# Mutating an antibody against a bacterial acylphosphatase

A lone tyrosine was the only aromatic residue at this site on a Rhodospirillales acylphosphatase, where a helix lay beside a β-sheet. The binder was an antibody Fv, and each mutant was compared with the incumbent, the best design so far. All structures and binding outcomes came from computation, and none from experiment.

Target: MTVLERTTYRVRVTGRVQGVCFRDWTKNQACRLQISGWVRNRRDGSVEALISGSPEKIQEMLNVFEVGPSAANVTSIRLKSCGPPLDRGFKQLVTA

Starting antibody: VH: QVQLQQSGPGLVKPSGTLSLTCAVSGADDEYLFGDSWVRQSPGRGLEWIGGILNGENTAYSPSLKSRVTMSVDQPKNQFSLHLTSVTAADTAVYYCARKTLGSEYWGQGTLVTVSS VL: DIQLTQSPSSLSVSVGDRVTITCRASQAINDFLAWYQQKPGKAPKLLLYAVDLLASGVPSRFSGSGSGTDFTLTISSLQPEDFATYYCQHYNYKSFFGGGTKVEIK

The predicted pose of the binder on its target:
């Protein structure tokens, strides 16, 4: 009913997280949870995401990141608070 | 290694405020973590009181929401529980906990008795 | 609010028995379900999270399964140190615990 505050994090996920459909899986989870932002591979082997949504949906997103897609092995997750994205959608970005 | 040390008074008068603090040592605060308070009254099971995601985002048990607040002192790596307007029904062992990836660390527990 | 109902509330078993404990949610939940072990006078200890993932240092005789409303903790061959009370928990933005299952010596 009311417009809830949005929580936004820059997220870095490490482990066996590239080459396992992690970015596509992330986009699917973000769409299901109405989360805005983006995901990309990093050259150091990690996956980086920006996730913005309601506090409840962000908590759920982080809970699914702890597991990852079935082929992944997530070993750490780091967060940094940041400002929200300009766009409402969720995108896959090029490797950086 | 992560260790949680609880402090605060074990006796609180009715209508007063229960206040407890959990000091965390050995933690890397760059990692995802969730801090929480849980209580267990005599002869009852575990009851989640509330939680704090990454030192920032709080959520509270619906049954306690009107009387509970939590706070973080980031320089001291501490988080605290405040429960107002206590009655005998709030007598319980109170635990703090920190969840990380695949691990969870608990304080030693504090029995808080609400009595005249 | 989500209510978690554990069954049985207690059971008497012998060392070496297979133990099965169930947790039923009042409505379908996602896979954010954990299991805890608690011994008298001690803080709870996390056993499993995400239905079936073992927490660090937990022996493989503990396993979890389930989805939707019905979840199960199994101890494949009970050891003397496994006599304890077990709790399920649904964790998300808010958390809820089950009422507990006491596993005691026959």
């Amino acid at each position: 009913m009311t417009v809830l505050e949005r929580t936004t994090y820059r997220v870095r996920v490490t482990g066996r997280v590239q080459g396992v459909c992690f970015r596509d899986w992330t986009k699917n989870q973000a769409c299901r949870l109405q989360i805005s932002g983006w995901v990309r591979n990093r050259r150091d082997g990690s996956v980086e995401a920006l996730i913005s949504g309601s506090p409840e949906k962000i908590q759920e997103m982080l809970n699914v990141f702890e597991v990852g897609p079935s082929a992944a092995n997530v070993t750490s997750i780091r967060l940094k608070s940041c400002g929200p994205p300009l766009d409402r959608g969720f995108k896959q970005l090029v490797t950086a | 290694q992560v260790q949680l040390q609880q402090s605060g008074p074990g006796l609180v008068k009715p209508s007063g405020t229960l206040s407890l603090t959990c000091a965390v040592s050995g933690a890397d605060d760059e990692y995802l973590f969730g801090d929480s308070w849980v209580r267990q009254s005599p002869g009852r099971g575990l009851e989640w009181i509330g939680g704090i995601l990454n030192g920032e985002n709080t959520a509270y048990s619906p049954s306690l929401k009107s009387r509970v607040t939590m706070s973080v002192d980031q320089p001291k790596n501490q988080f605290s529980l405040h429960l107002t307007s206590v009655t005998a029904a709030d007598t319980a062992v109170y635990y703090c906990a920190r969840k990380t990836l695949g691990s969870e660390y608990w304080g030693q527990g504090t029995l808080v008795t609400v009595s005249s | 609010d989500i209510q978690l109902t554990q069954s049985p509330s207690s059971l008497s078993v012998s060392v070496g028995d297979r133990v099965t404990i169930t947790c039923r949610a009042s409505q379908a939940i996602n896979d954010f379900l954990a299991w805890y072990q608690q011994k008298p006078g001690k803080a709870p200890k996390l056993l499993l999270y995400a239905v079936d993932l073992l927490a660090s240092g937990v022996p493989s005789r503990f396993s979890g399964s389930g989805s939707g409303t019905d979840f199960t903790l199994t101890i494949s061959s009970l050891q003397p140190e496994d006599f304890a009370t077990y709790y399920c928990q649904h964790y998300n933005y808010k958390s809820f615990f089950g009422g507990g299952t006491k596993v005691e010596i026959k």

Numbering ran sequentially along each chain, and antibody residues are marked heavy or light. The target's helix supplied the stretch from Pro55 to Val67, while its strands supplied Thr7, Tyr9 and much of Val74 to Ser81.

## Light Y91L

The binder bearing light Y91L was predicted to underperform the starting design badly. In CDR-L3, light Tyr91 had rested against target Asn63, and with leucine no reliable pose emerged. A flat ring may have suited that amide better than a branched aliphatic group.

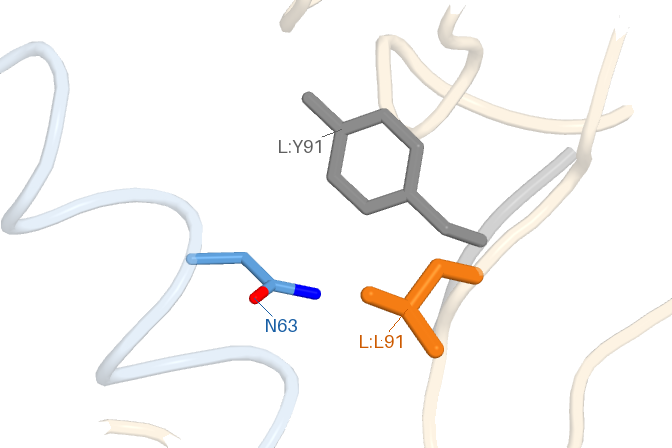
Light Y91L near target Asn63, with the old side chain gray, the new one orange and target residues blue. The close-ups each come from a single predicted structure, whose polar contacts are dashed; only those that persist from model to model count as bonds in the text.

## Light L53R

With light L53R, predicted affinity rose, making this mutant the incumbent. The CDR-L2 leucine had only grazed target Val67, whereas arginine lay against it, probably reaching with its long aliphatic stem. The gain came despite heavy Glu30 and Tyr31 losing their polar bonds to target Arg78.

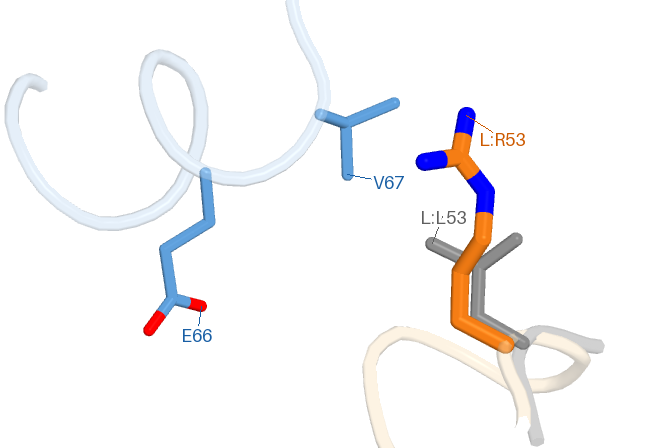
Light L53R beside target Glu66 and Val67.

## Heavy F33M

Heavy F33M cost a great deal of predicted affinity. In CDR-H1, heavy Phe33 had leaned on target Leu62 and Glu66. Methionine kept no stable contact and the pose moved, suggesting that a flexible chain could not replace the rigid ring's support.

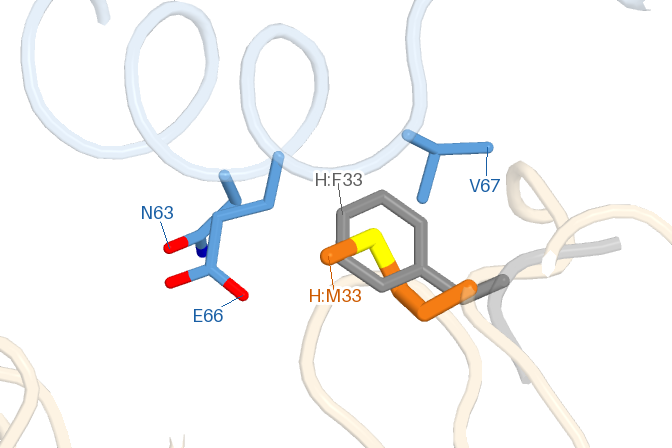
Heavy F33M near target Asn63, Glu66 and Val67, with the old binder overlaid on the new pose.

## Light R53V

The light R53V mutant fell far behind the incumbent in predicted binding. Valine lost the contact with target Val67, the pose shifted, and heavy Leu53 and Asn57 let go of target Tyr9. With leucine marginal and valine detached, reach seemed to matter here.

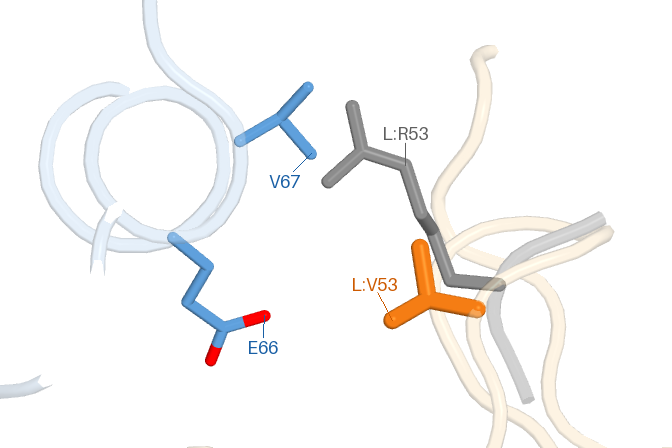
Light R53V near target Glu66 and Val67.

## Heavy E56R

When heavy E56R went in, modelled affinity rose, and the mutation was carried forward. The CDR-H2 glutamate had hydrogen-bonded to target Ser81. Arginine kept that bond and also lay against Ser81 and Tyr9, plausibly helped by its length and flat guanidinium group. Heavy Glu30 and Tyr31 regained their bonds to target Arg78, and Glu30 added a backbone hydrogen bond with target Leu79, although heavy Asn54 lost contacts.

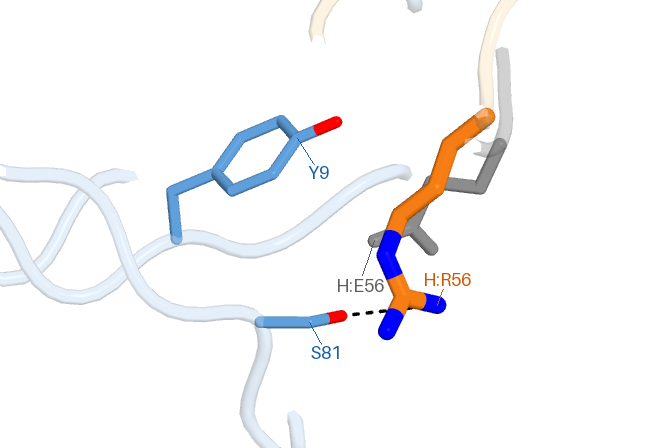
Heavy E56R beside target Tyr9 and Ser81.

## Heavy L53F

As a result of heavy L53F, predicted affinity was lost. In CDR-H2, heavy Leu53 had touched both target Tyr9 and Leu62, spanning sheet and helix. Phenylalanine met target Gln59 instead, perhaps because it was too large for that space, and heavy Tyr31 parted from target Arg78.

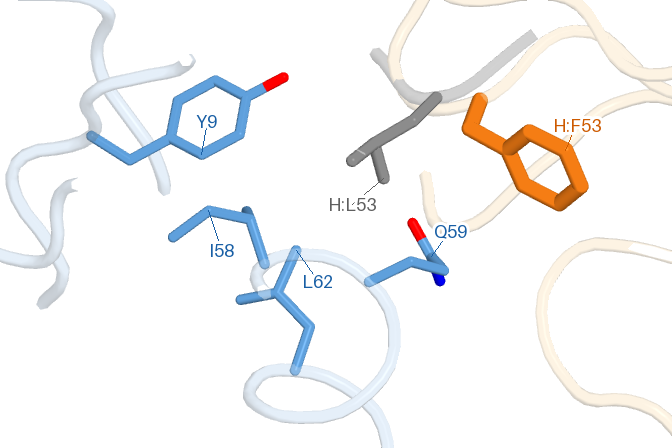
Heavy L53F among target Tyr9, Ile58, Gln59 and Leu62.

## Heavy R56G

The binder carrying heavy R56G was computed to underperform the incumbent. Lacking a side chain, glycine gave up arginine's contacts with target Tyr9 and Ser81. Heavy Asn54 gained a backbone hydrogen bond to Tyr9, but heavy Asn57 lost its own bond there, and the exchange apparently did not compensate.

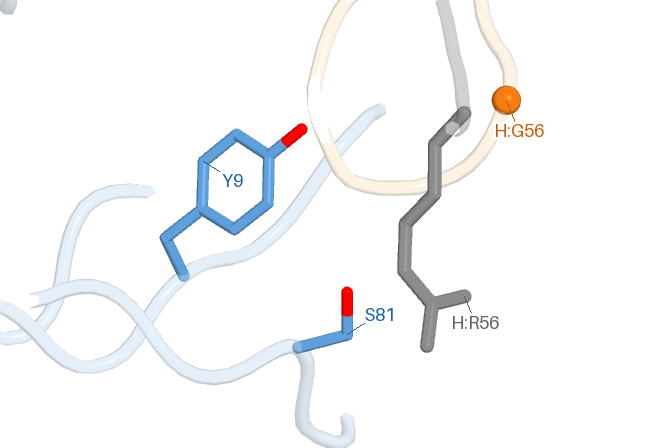
Heavy R56G near target Tyr9 and Ser81.

## Heavy E30D

With heavy E30D, predicted affinity held about level, so glutamate stayed. Both acids at this CDR-H1 position formed a salt bridge with target Arg78 and a backbone hydrogen bond with target Leu79. The flexible arginine presumably accommodated the shorter side chain.

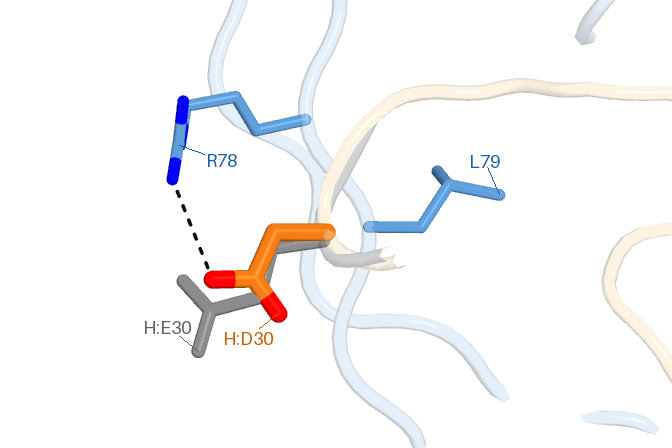
Heavy E30D beside target Arg78 and Leu79.

## Heavy K99P

Heavy K99P brought a steep loss of predicted affinity. In CDR-H3, heavy Lys99 had formed a salt bridge with target Glu66, and the mutant could not be placed with confidence. Proline both removes the charge and constrains the backbone, so either effect could have been responsible.

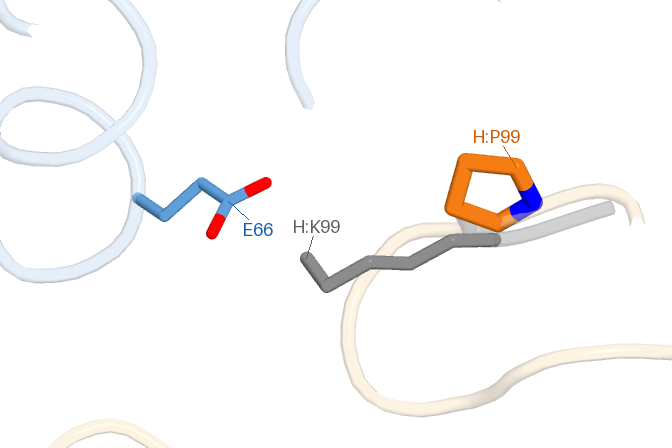
Heavy K99P near target Glu66, with the mutant overlaid on the earlier pose.

## Light N30D

The light N30D mutant was predicted to bind far more weakly than the incumbent. Light Asn30, in CDR-L1, had hydrogen-bonded to target Glu60 at the start but by now only brushed it. Aspartate yielded no trustworthy pose, possibly because the two carboxylates repelled each other.

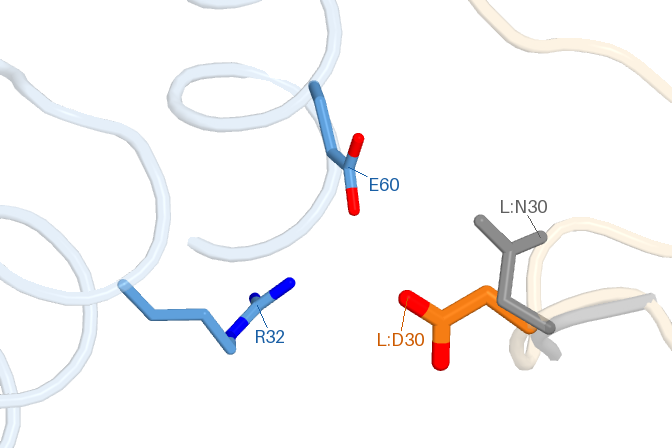
Light N30D near target Arg32 and Glu60, with the mutant overlaid on the earlier pose.

## Heavy L32I

When heavy L32I was introduced, modelled affinity fell sharply. In CDR-H1, heavy Leu32 had nestled against target Leu62, Glu66 and Ile77, and its backbone had hydrogen-bonded to that of Ile77. Isoleucine held none of these contacts, and heavy Glu30 lost its bonds to the strand too. Branching closer to the backbone may have distorted the loop.

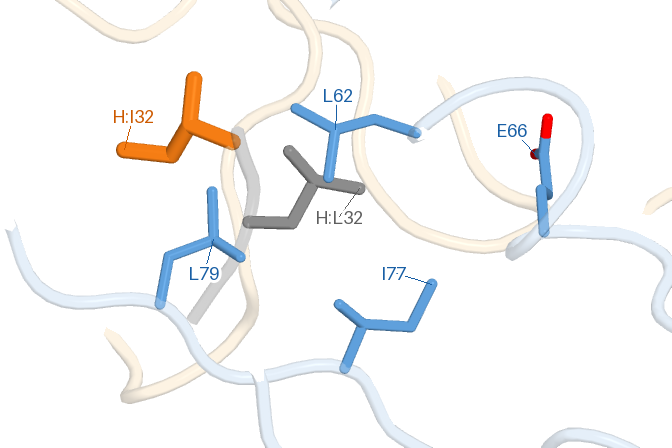
Heavy L32I among target Leu62, Glu66, Ile77 and Leu79.

## Heavy E104Q

Heavy E104Q neither gained nor lost appreciable predicted affinity, and it was not kept. Neither residue at this CDR-H3 position made lasting contact with the target, which probably explained why the charge mattered little.

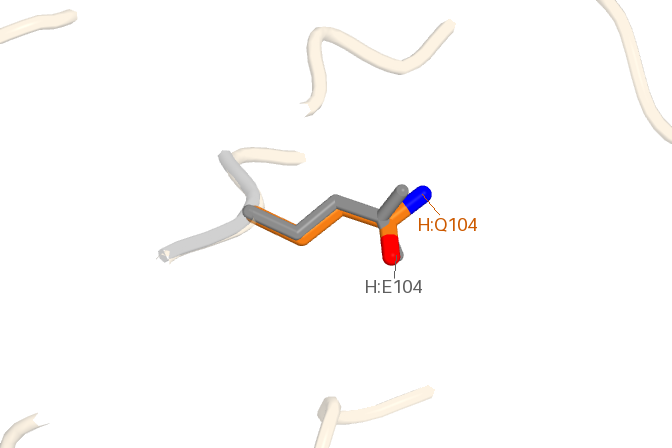
Heavy E104Q, with no target residue near enough to be drawn.

## Heavy L101W

The binder bearing heavy L101W trailed the incumbent in predicted binding. In CDR-H3, heavy Leu101 had covered target Glu66, Val74, Thr75 and Ser76. Tryptophan kept these and reached target Ile77, but heavy Leu32 lost its backbone bond there and its hold on the helix. The larger ring seemed to gain contact at a neighbour's expense.

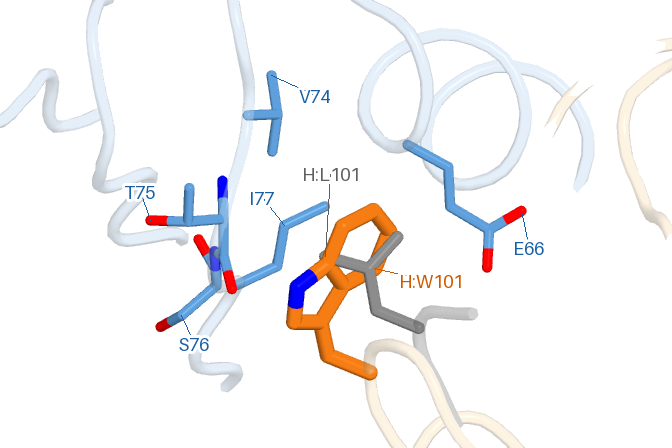
Heavy L101W against target Glu66 and Val74 through Ile77.

## Heavy G34I

With heavy G34I, predicted affinity rose, and the mutant became the incumbent. The CDR-H1 glycine had made no stable target contact, and isoleucine only skimmed target Gln59. So light a touch did not explain the gain, though replacing glycine may have steadied the loop.

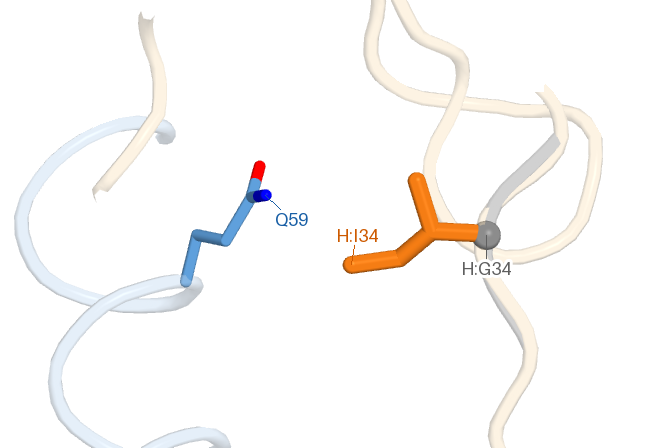
Heavy G34I near target Gln59.

## Heavy E30D, revisited

On the new incumbent, heavy E30D left predicted affinity essentially unchanged and was set aside. The salt bridge to target Arg78 was now absent with either acid. Both kept the backbone bond to target Leu79, which does not directly involve the side chain.

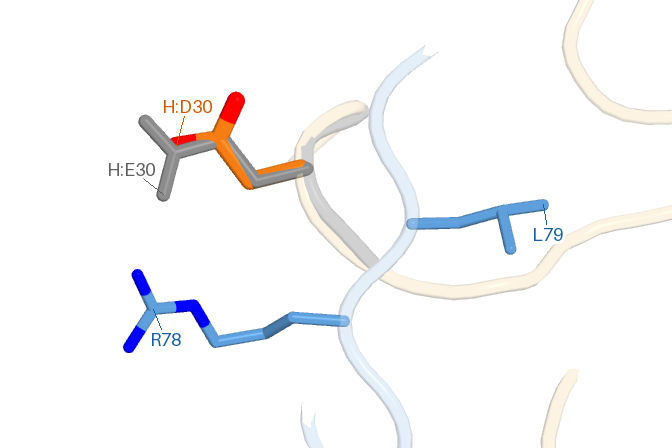
Heavy E30D near target Arg78 and Leu79, in the design carrying heavy Ile34.

## Heavy L53W

The heavy L53W mutant was predicted to underperform the incumbent. Tryptophan touched and hydrogen-bonded to target Gln59 but gave up leucine's contacts with target Tyr9 and Leu62, while heavy Asn57 lost its hold on target Thr7 and Tyr9. As with phenylalanine, a ring appeared to fit poorly between helix and sheet.

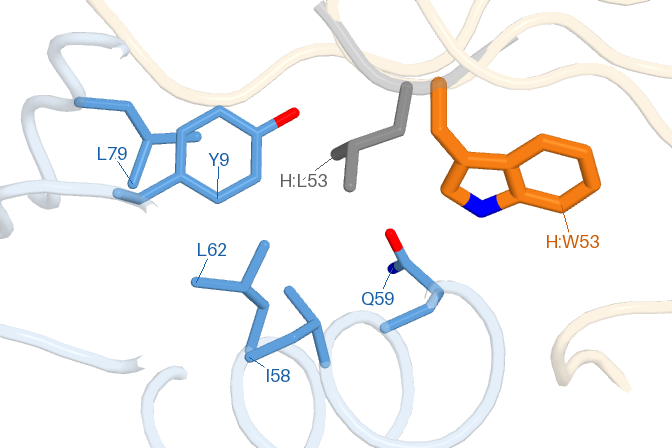
Heavy L53W among target Tyr9, Ile58, Gln59, Leu62 and Leu79.

## The final design

The best design combined light L53R, heavy E56R and heavy G34I. It was predicted to bind far better than the start, with a confidently modelled interface.

Final antibody: VH: QVQLQQSGPGLVKPSGTLSLTCAVSGADDEYLFIDSWVRQSPGRGLEWIGGILNGRNTAYSPSLKSRVTMSVDQPKNQFSLHLTSVTAADTAVYYCARKTLGSEYWGQGTLVTVSS VL: DIQLTQSPSSLSVSVGDRVTITCRASQAINDFLAWYQQKPGKAPKLLLYAVDRLASGVPSRFSGSGSGTDFTLTISSLQPEDFATYYCQHYNYKSFFGGGTKVEIK

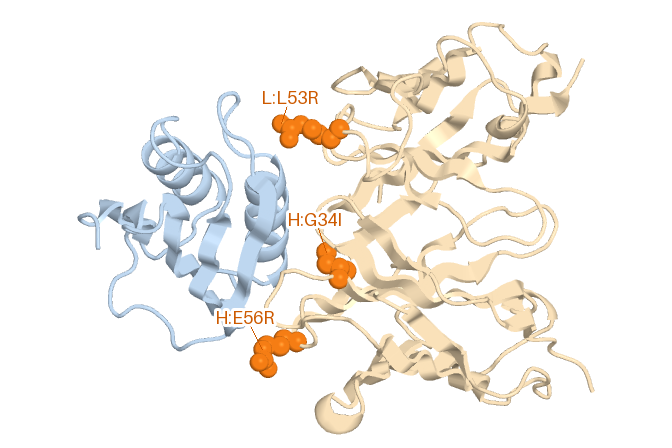
The final complex, with the target pale blue, the binder pale orange and the side chains that differ from the start as orange spheres.

## What this target wanted

The predictions favored hydrophobic side chains of the right shape where helix met sheet. Leucine was preferred at heavy 32, against target Leu62 and Ile77; at heavy 53, against target Tyr9 and Leu62; and at heavy 101, over target Val74 to Ser76. Heavy CDR-H1 also held the strand through backbone bonds to target Ile77 and Leu79.

Along the helix, they favored rings at heavy 33 and light 91, lysine at heavy 99 opposite target Glu66, and neutral asparagine at light 30 near target Glu60. Long arginines did best at light 53, reaching target Val67, and at heavy 56, reaching target Tyr9 and Ser81. Isoleucine beat glycine at heavy 34, while heavy 30 accepted either acid and heavy 104 tolerated losing its charge.

They disfavored bulky aromatics at heavy 53 and 101, β-branching at heavy 32, short side chains in place of either arginine, proline at heavy 99, and an acid facing target Glu60.